# An antibody Fv against a Pseudomonas DUF2188 protein

A glutamate on a loop near the target's C terminus formed the only salt bridge in the starting complex. The target was a DUF2188 domain-containing protein from Pseudomonas, and the binder an antibody Fv. All structures and binding outcomes here were computed with a model, not measured.

Target sequence: MARADVYRIAFENQRWTLYKAHGYKPILHAETHDELINHVLTLTRGKGVIVRFASEAGVRELRLGEVETDES

Starting Fv: VH: QVQLPESGPRLVKPSETLSLTCSVSGESINSRNRYWTWIRQHPGKGLEWIGNIDHSGSTNYSPSLKTRLTISIDTSKNQFYLRLNSATAADTAVYYCARQRRFYIGWSDTSWSAGVWGQGTTVTVSS VL: DIVMTQSPLSLPVTPGEPASISCRSSQSGGPWFSNGFPDWYLQKPGQSPQLLIYLNTLRDSGVPDRFSGSGSGTYFTLKISRVEAEDVGVYYCMQNSHGSRTFGQGTKVEIK

The predicted pose of the binder on its target:
Amino acid sequence: MARADVYRIAFENQRWTLYKAHGYKPILHAETHDELINHVLTLTRGKGVIVRFASEAGVRELRLGEVETDES
Amino acid sequence: QVQLPESGPRLVKPSETLSLTCSVSGESINSRNRYWTWIRQHPGKGLEWIGNIDHSGSTNYSPSLKTRLTISIDTSKNQFYLRLNSATAADTAVYYCARQRRFYIGWSDTSWSAGVWGQGTTVTVSS
Amino acid sequence: DIVMTQSPLSLPVTPGEPASISCRSSQSGGPWFSNGFPDWYLQKPGQSPQLLIYLNTLRDSGVPDRFSGSGSGTYFTLKISRVEAEDVGVYYCMQNSHGSRTFGQGTKVEIK
Repeated sequence: MARADVYRIAFENQRWTLYKAHGYKPILHAETHDELINHVLTLTRGKGVIVRFASEAGVRELRLGEVETDES
Repeated sequence: QVQLPESGPRLVKPSETLSLTCSVSGESINSRNRYWTWIRQHPGKGLEWIGNIDHSGSTNYSPSLKTRLTISIDTSKNQFYLRLNSATAADTAVYYCARQRRFYIGWSDTSWSAGVWGQGTTVTVSS
Repeated sequence: DIVMTQSPLSLPVTPGEPASISCRSSQSGGPWFSNGFPDWYLQKPGQSPQLLIYLNTLRDSGVPDRFSGSGSGTYFTLKISRVEAEDVGVYYCMQNSHGSRTFGQGTKVEIK
């Protein structure tokens, strides 16, 4: 029973940085939101993943990649 | 291996209804995240997306064809169908069925990709 | 509606050389449109189309790594690092954003 990988993003030094959910080692950087999405989709090969972002309104979750299937 | 053979009349008279069947094999048409799709290619020209349908009967149609277009599904026969009313010569094309999958690409946005295609069937609309 | 414009429309190639095809969407200037994640399809002579690249950058299963997709905003590119004879055919980009489902007009790749 696989769970989607979880990542988090932070805006720092005028760019977006991607981390694993509980990691502090940068995985990649992006200048824009679209570049971030491209990089994450490439990194994950389109598998469903969750990316968390802490904002003023609270923590938000961005979903990327394949929608769930009923294949078993 | 999934296959999507198209079938139906190859000659349609103007003003009549163009009707095609796609028979799905190698997979249940009931599968989630599957969008059963029609795409056509006019003679000497490129590809045109027509529409799709999921297992629940929910449809998406090209705006240019929507008023004449019906796509339907019969899960017990593992088939989906195209009806295009009031055919004209402009509907002459090779018609493909295809299978699209949906992907999340942002906060509330999604994308569809056609990874499986039928062999195509030529339909001519002529007197 | 969104128009996808491919360039070039005809691309004669020599095997072993790189090739590049571009695709530009007609929507411009708006803060929210420029975000595309197009597909790329190849239709070999006498065959049905086949998916090469989806979500802008991802190769479909079995597609050789000499094919790559890139781009953002309104401008996208398919590259073939070393063309092989089996790569001939017509290449189509397709816009996949919500509300638009349009193919480019196609780029015919053929051996010189």

Numbering is sequential along each chain. H: and L: mark the antibody's heavy and light chains, and unprefixed residues belong to the target.

At the start, CDR-H3 followed the strand and loop from R60 to V67, pairing H:R101 with that glutamate, E66. CDR-H1 reached V67 and D70, while the light chain covered the helical face from D34 toward R45. Each candidate was built on the reference, the best design so far, and compared with it.

## Candidate 1

H:Y104G + H:I105V + L:L58V was predicted to impair binding. In CDR-H3, glycine kept the backbone hydrogen bond to G65 but gave up the tyrosine's packing on R63, L64 and V67, and H:V105 remained marginal. Hydrogen bonds to V67 and D70 also vanished, perhaps outweighing the new contacts of L:V58, in CDR-L2, with L41 and G46.

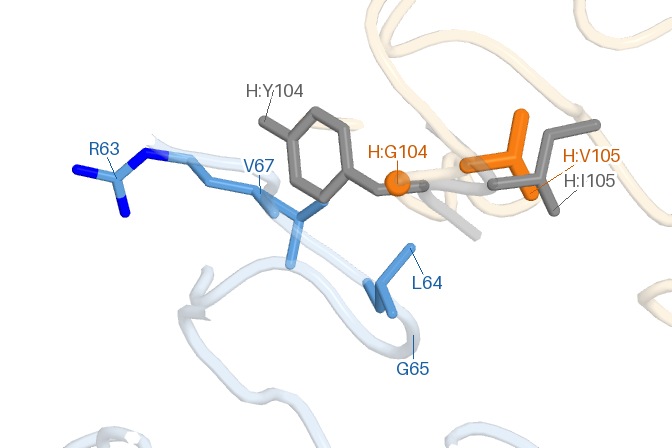
H:Y104G + H:I105V beside R63, L64, G65 and V67, with old side chains gray, new ones orange and target residues blue. In every panel, a dashed line is a polar contact in that particular model; the description keeps to bonds found in a majority of the models.

## Candidate 2

H:Y104R + L:N35M probably scored below the reference. Arginine reproduced the tyrosine's contacts, plausibly through its long aliphatic stem. In CDR-L1, methionine lost the asparagine's packing and hydrogen bond with D34, though neither mutation was tested alone.

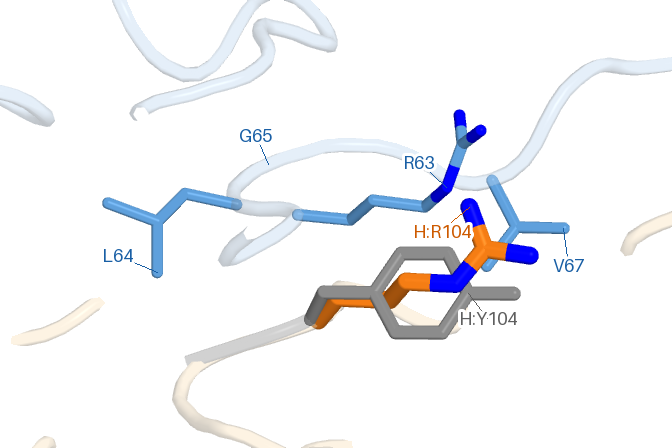
H:Y104R beside R63, L64, G65 and V67.

## Candidate 3

By the model, H:R101Y + H:G106K + L:L58R was far less likely to bind. The complex could not be placed reliably, so any explanation is conjecture. Tyrosine removed the charge facing E66, while the other mutations put positive charges near R63 and R45, where repulsion was possible.

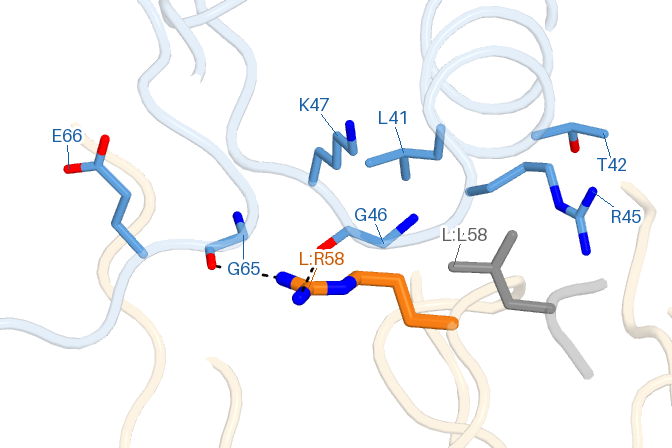
L:L58R with L41, T42, R45, G46, K47, G65 and E66.

## Candidate 4

H:R101D + H:R102S scored about level with the reference. Aspartate abandoned the E66 salt bridge, and serine only grazed V67, where arginine had packed and made a backbone hydrogen bond. CDR-H1 also lost hydrogen bonds, while L:T57 gained packing on N38. The salt bridge thus appeared dispensable here.

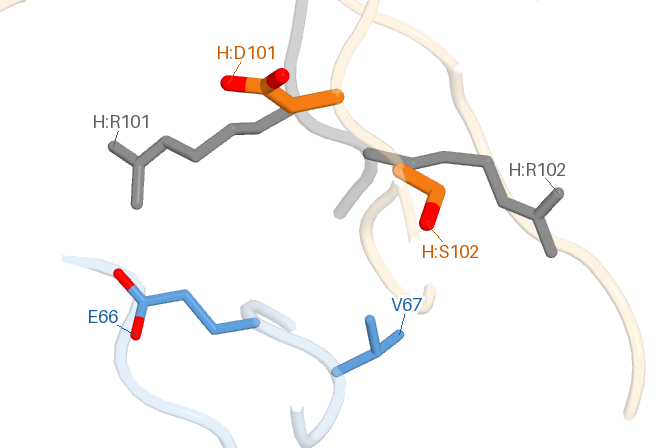
H:R101D + H:R102S near E66 and V67.

## Candidate 5

The model rated H:R101H + L:Y54M less likely to bind. Histidine did not hold E66, and the framework methionine lost the tyrosine's faint contact with R45. H:R32 also lost its bond to D70, although L:W32 gained packing on W16. Candidate 4 had tolerated similar losses, so the contacts did not settle the cause.

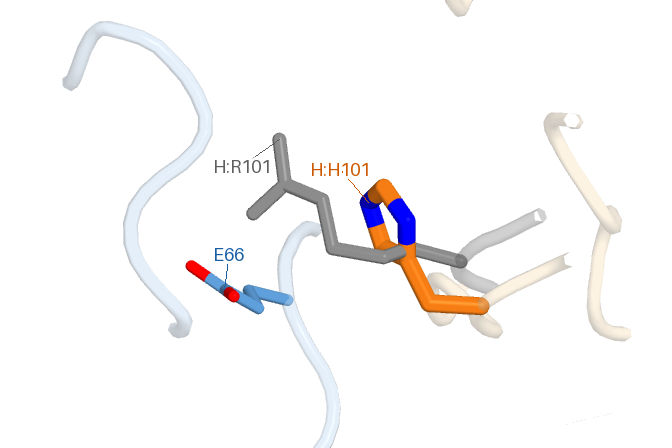
H:R101H near E66.

## Candidate 6

H:I105L + L:L58Q scored below the reference. Leucine at H:105 stayed peripheral, while glutamine kept the packing on R45 and added a hydrogen bond to the L41 backbone. These contacts offered no clear reason for the decline.

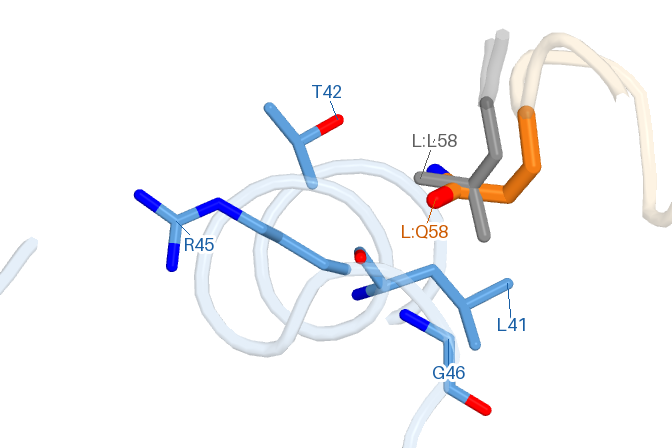
L:L58Q beside L41, T42, R45 and G46.

## Candidate 7

H:I105V + L:S34M left predicted binding essentially unchanged. Valine merely brushed R63. Where serine had skimmed D34, methionine reached the hydrophobic I37, L41 and L64, and L:W32 packed on I9 and W16. Losing L:N35's packing on D34 and L:T57's hydrogen bond to T42 may have offset those gains.

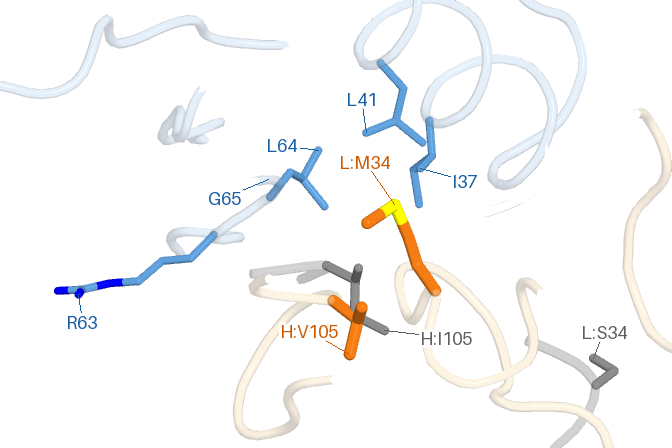
H:I105V + L:S34M with I37, L41, R63, L64 and G65, the old binder overlaid on the new pose.

## Candidate 8

For H:R101H + H:G106W, the model predicted impaired binding. Histidine replaced the salt bridge with a hydrogen bond and packing on E66, and tryptophan bonded to R63 backbone to backbone. However, two hydrogen bonds to V67 and H:W107's packing on R60 disappeared, suggesting that the loop had shifted unfavorably.

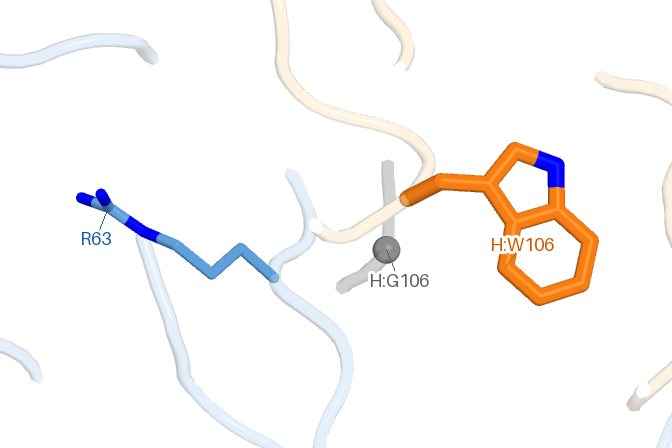
H:G106W beside R63, the old binder overlaid on the new pose.

## Candidate 9

H:W107L + L:N35Q was predicted to improve binding and became the reference. Leucine surrendered the tryptophan's hydrogen bond to the target histidine H33, but kept R60 and L62 and added F53. Glutamine let go of D34, while L:W32 packed on I9 and W16. The smaller leucine may have let this hydrophobic patch fit more closely, although the mutations were not separated.

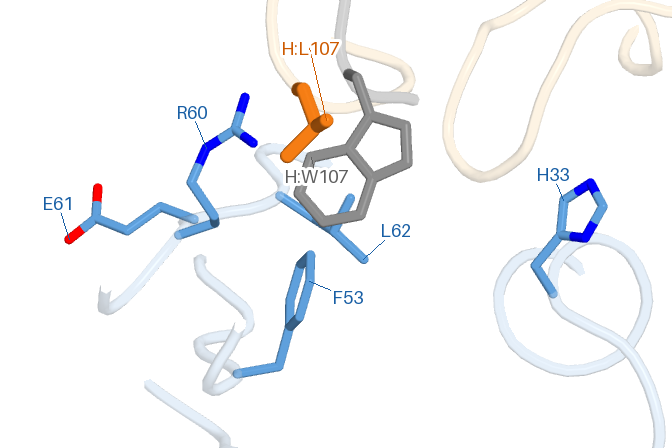
H:W107L among H33, F53, R60, E61 and L62.

## Candidate 10

H:S31R + L:T57V scored above the reference, and both mutations were carried forward. In CDR-H1, arginine reached S72 where serine had no lasting contact, and neighboring H:R32 formed a salt bridge with D70. In CDR-L2, threonine had by now only grazed the helix, whereas valine packed on N38 and L41. Replacing a hydroxyl with a methyl plausibly suited that leucine.

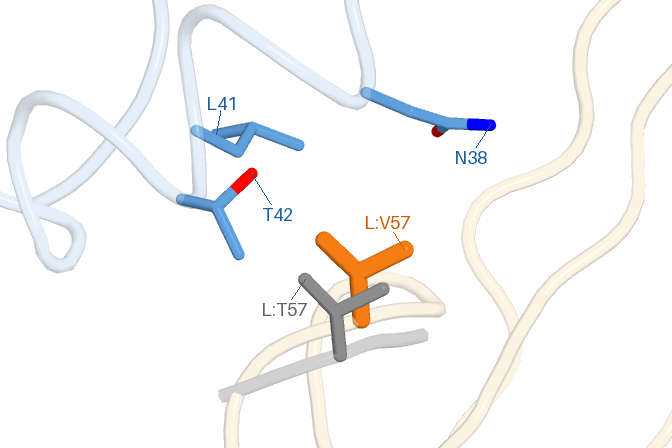
L:T57V against N38, L41 and T42.

## Candidate 11

With H:Y104L + H:G106V + L:F37L, the Fv was less likely to bind, by the model. H:L104 lost L64, while H:V106 kept the backbone bond to R63 and added packing on L62. In CDR-L1, leucine scarcely reached L41, where phenylalanine had covered both I37 and L41. Thinner helix coverage and two lost hydrogen bonds to V67 could explain the decline.

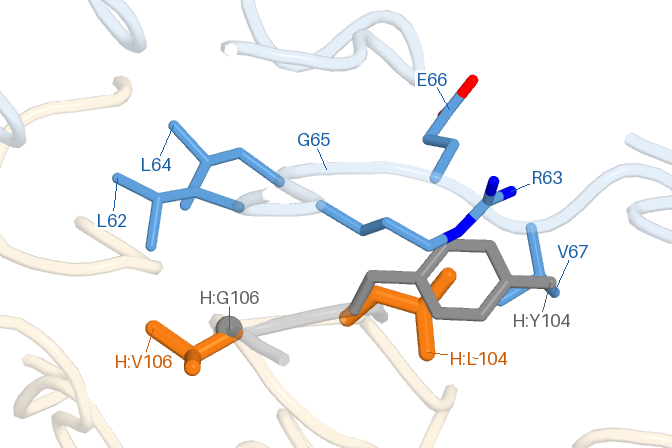
H:Y104L + H:G106V along L62, R63, L64, G65, E66 and V67.

## Candidate 12

H:Y104T + L:L55F scored far below the reference. Threonine held R63 and G65 but lost L64 and V67. In CDR-L2, phenylalanine packed on L41 as leucine had, and the D70 salt bridge passed from H:R32 to H:R31. The larger ring may have fitted poorly, but the contacts did not explain so large a drop.

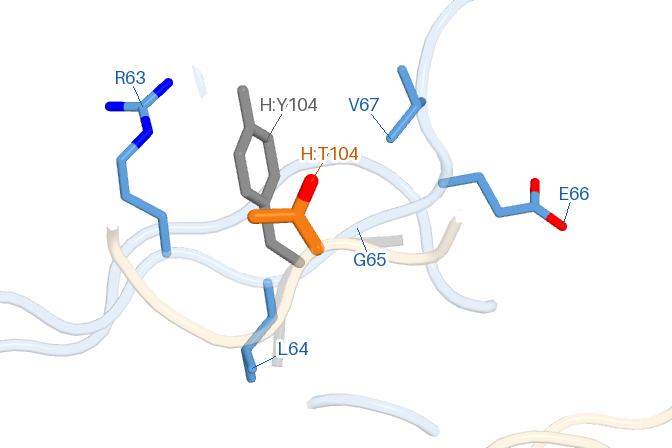
H:Y104T beside R63, L64, G65, E66 and V67.

## Candidate 13

H:R32H + H:N33M made no appreciable difference to predicted binding. Histidine lost every contact with D70 and only brushed T69. Methionine kept the packing on V67 and T69 without the asparagine's hydrogen bond. These polar CDR-H1 contacts therefore seemed to contribute little.

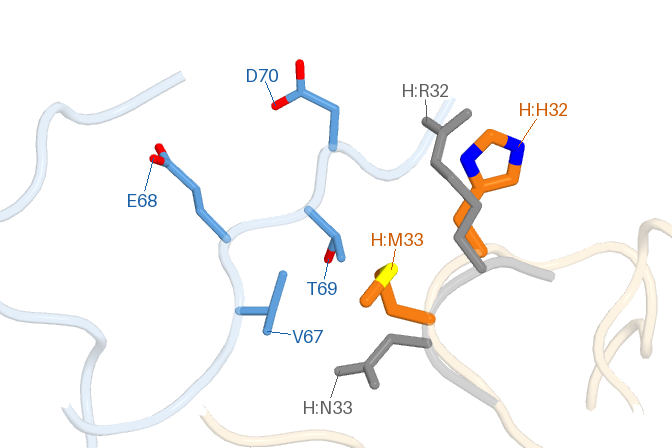
H:R32H + H:N33M near V67, E68, T69 and D70.

## Candidate 14

The score for H:L107F + L:W32L roughly matched the reference. Phenylalanine retained F53, R60 and L62 and added E61. In CDR-L1, leucine kept the tryptophan's packing on F53 and also touched H33. The patch apparently accepted this exchange of aromatic and aliphatic side chains.

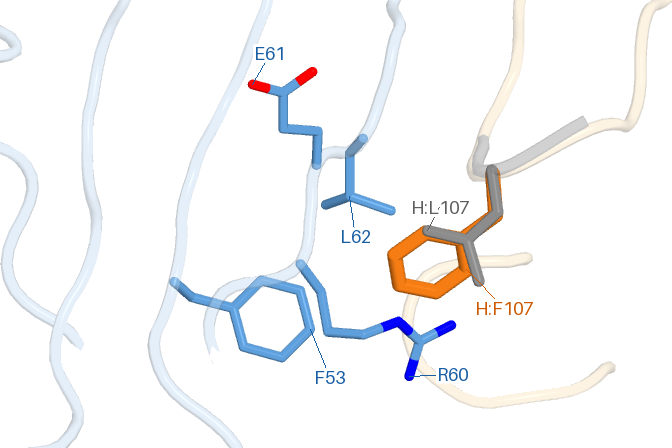
H:L107F against F53, R60, E61 and L62.

## Candidate 15

H:G106E + L:F33S was predicted to weaken binding. Glutamate lost the glycine's backbone bond to R63 and formed no salt bridge in return. In CDR-L1, serine gave up the phenylalanine's packing on I37, and H:L107 also left F53 and L62. Adding polar groups beside this hydrophobic surface was a plausible cause.

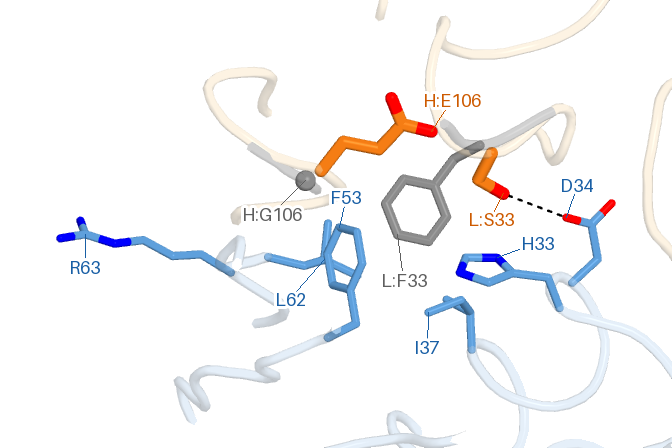
H:G106E + L:F33S with H33, D34, I37, F53, L62 and R63.

## Candidate 16

H:N30T + H:R102K + H:Y104G was more likely to bind, by the model, and became the reference. H:30 made no stable contact before or after, and lysine largely released V67. Glycine again shed the tyrosine's packing while keeping the G65 bond, and CDR-H1 lost bonds to V67 and D70. In exchange, H:I105 gained a backbone hydrogen bond to R63, and L:W32 packed on L36 and I37. Glycine's flexibility may have helped, but candidate 1 fared worse with it, so any benefit seemed to depend on its surroundings.

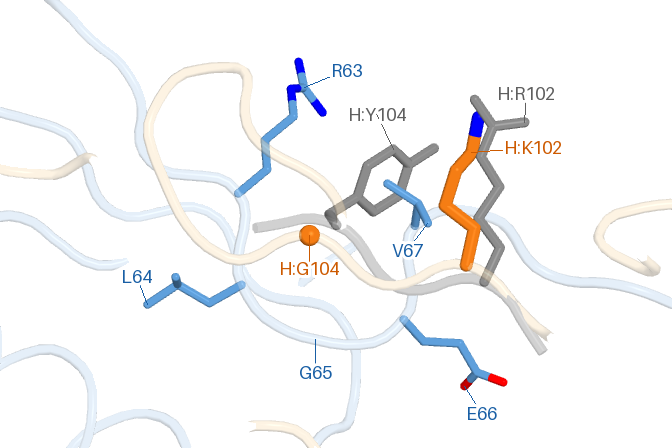
H:Y104G + H:R102K along R63, L64, G65, E66 and V67.

## What the target wants

Candidate 16 was the best design, scoring far above the start with a confidently modelled interface. It carried H:N30T + H:S31R + H:R102K + H:Y104G + H:W107L + L:N35Q + L:T57V.

Final Fv: VH: QVQLPESGPRLVKPSETLSLTCSVSGESITRRNRYWTWIRQHPGKGLEWIGNIDHSGSTNYSPSLKTRLTISIDTSKNQFYLRLNSATAADTAVYYCARQRKFGIGLSDTSWSAGVWGQGTTVTVSS VL: DIVMTQSPLSLPVTPGEPASISCRSSQSGGPWFSQGFPDWYLQKPGQSPQLLIYLNVLRDSGVPDRFSGSGSGTYFTLKISRVEAEDVGVYYCMQNSHGSRTFGQGTKVEIK

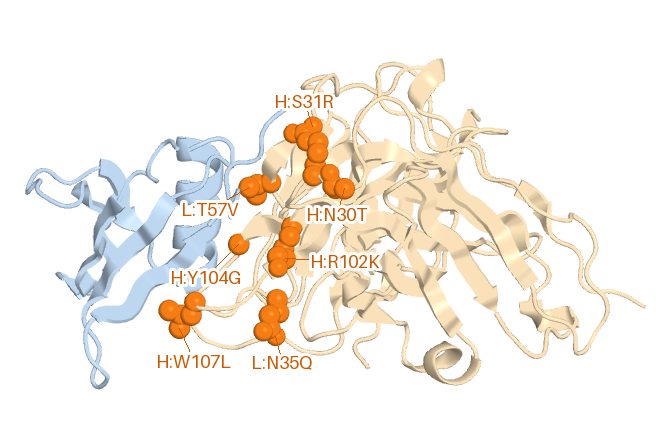
The whole final complex, with the target pale blue, the binder pale orange and side chains that differ from the start as orange spheres.

The predictions favored a CDR-H3 that paired through its backbone, H:G104 with G65 and both H:I105 and H:G106 with R63, while H:F103 packed on G65 and E66. They favored hydrophobic side chains around F53: leucine or phenylalanine at H:107, and at L:32 a residue like the final tryptophan, which spanned I9, W16, H33, L36, I37, F53 and L62.

Along the helix, the favored arrangement put aromatic L:F37 over I37 and aliphatic L:L55, L:V57 and L:L58 around L41, with L:S34 and L:N56 hydrogen-bonding to D34 and N38. H:R101 kept its E66 salt bridge, but that pairing and the CDR-H1 contacts appeared less essential.

The predictions disfavored designs that replaced H:G106, swapped L:L58, enlarged L:L55, or removed the rings at L:33 or L:37. Each of those changes came with other mutations, so the warnings apply most firmly to the combinations tried.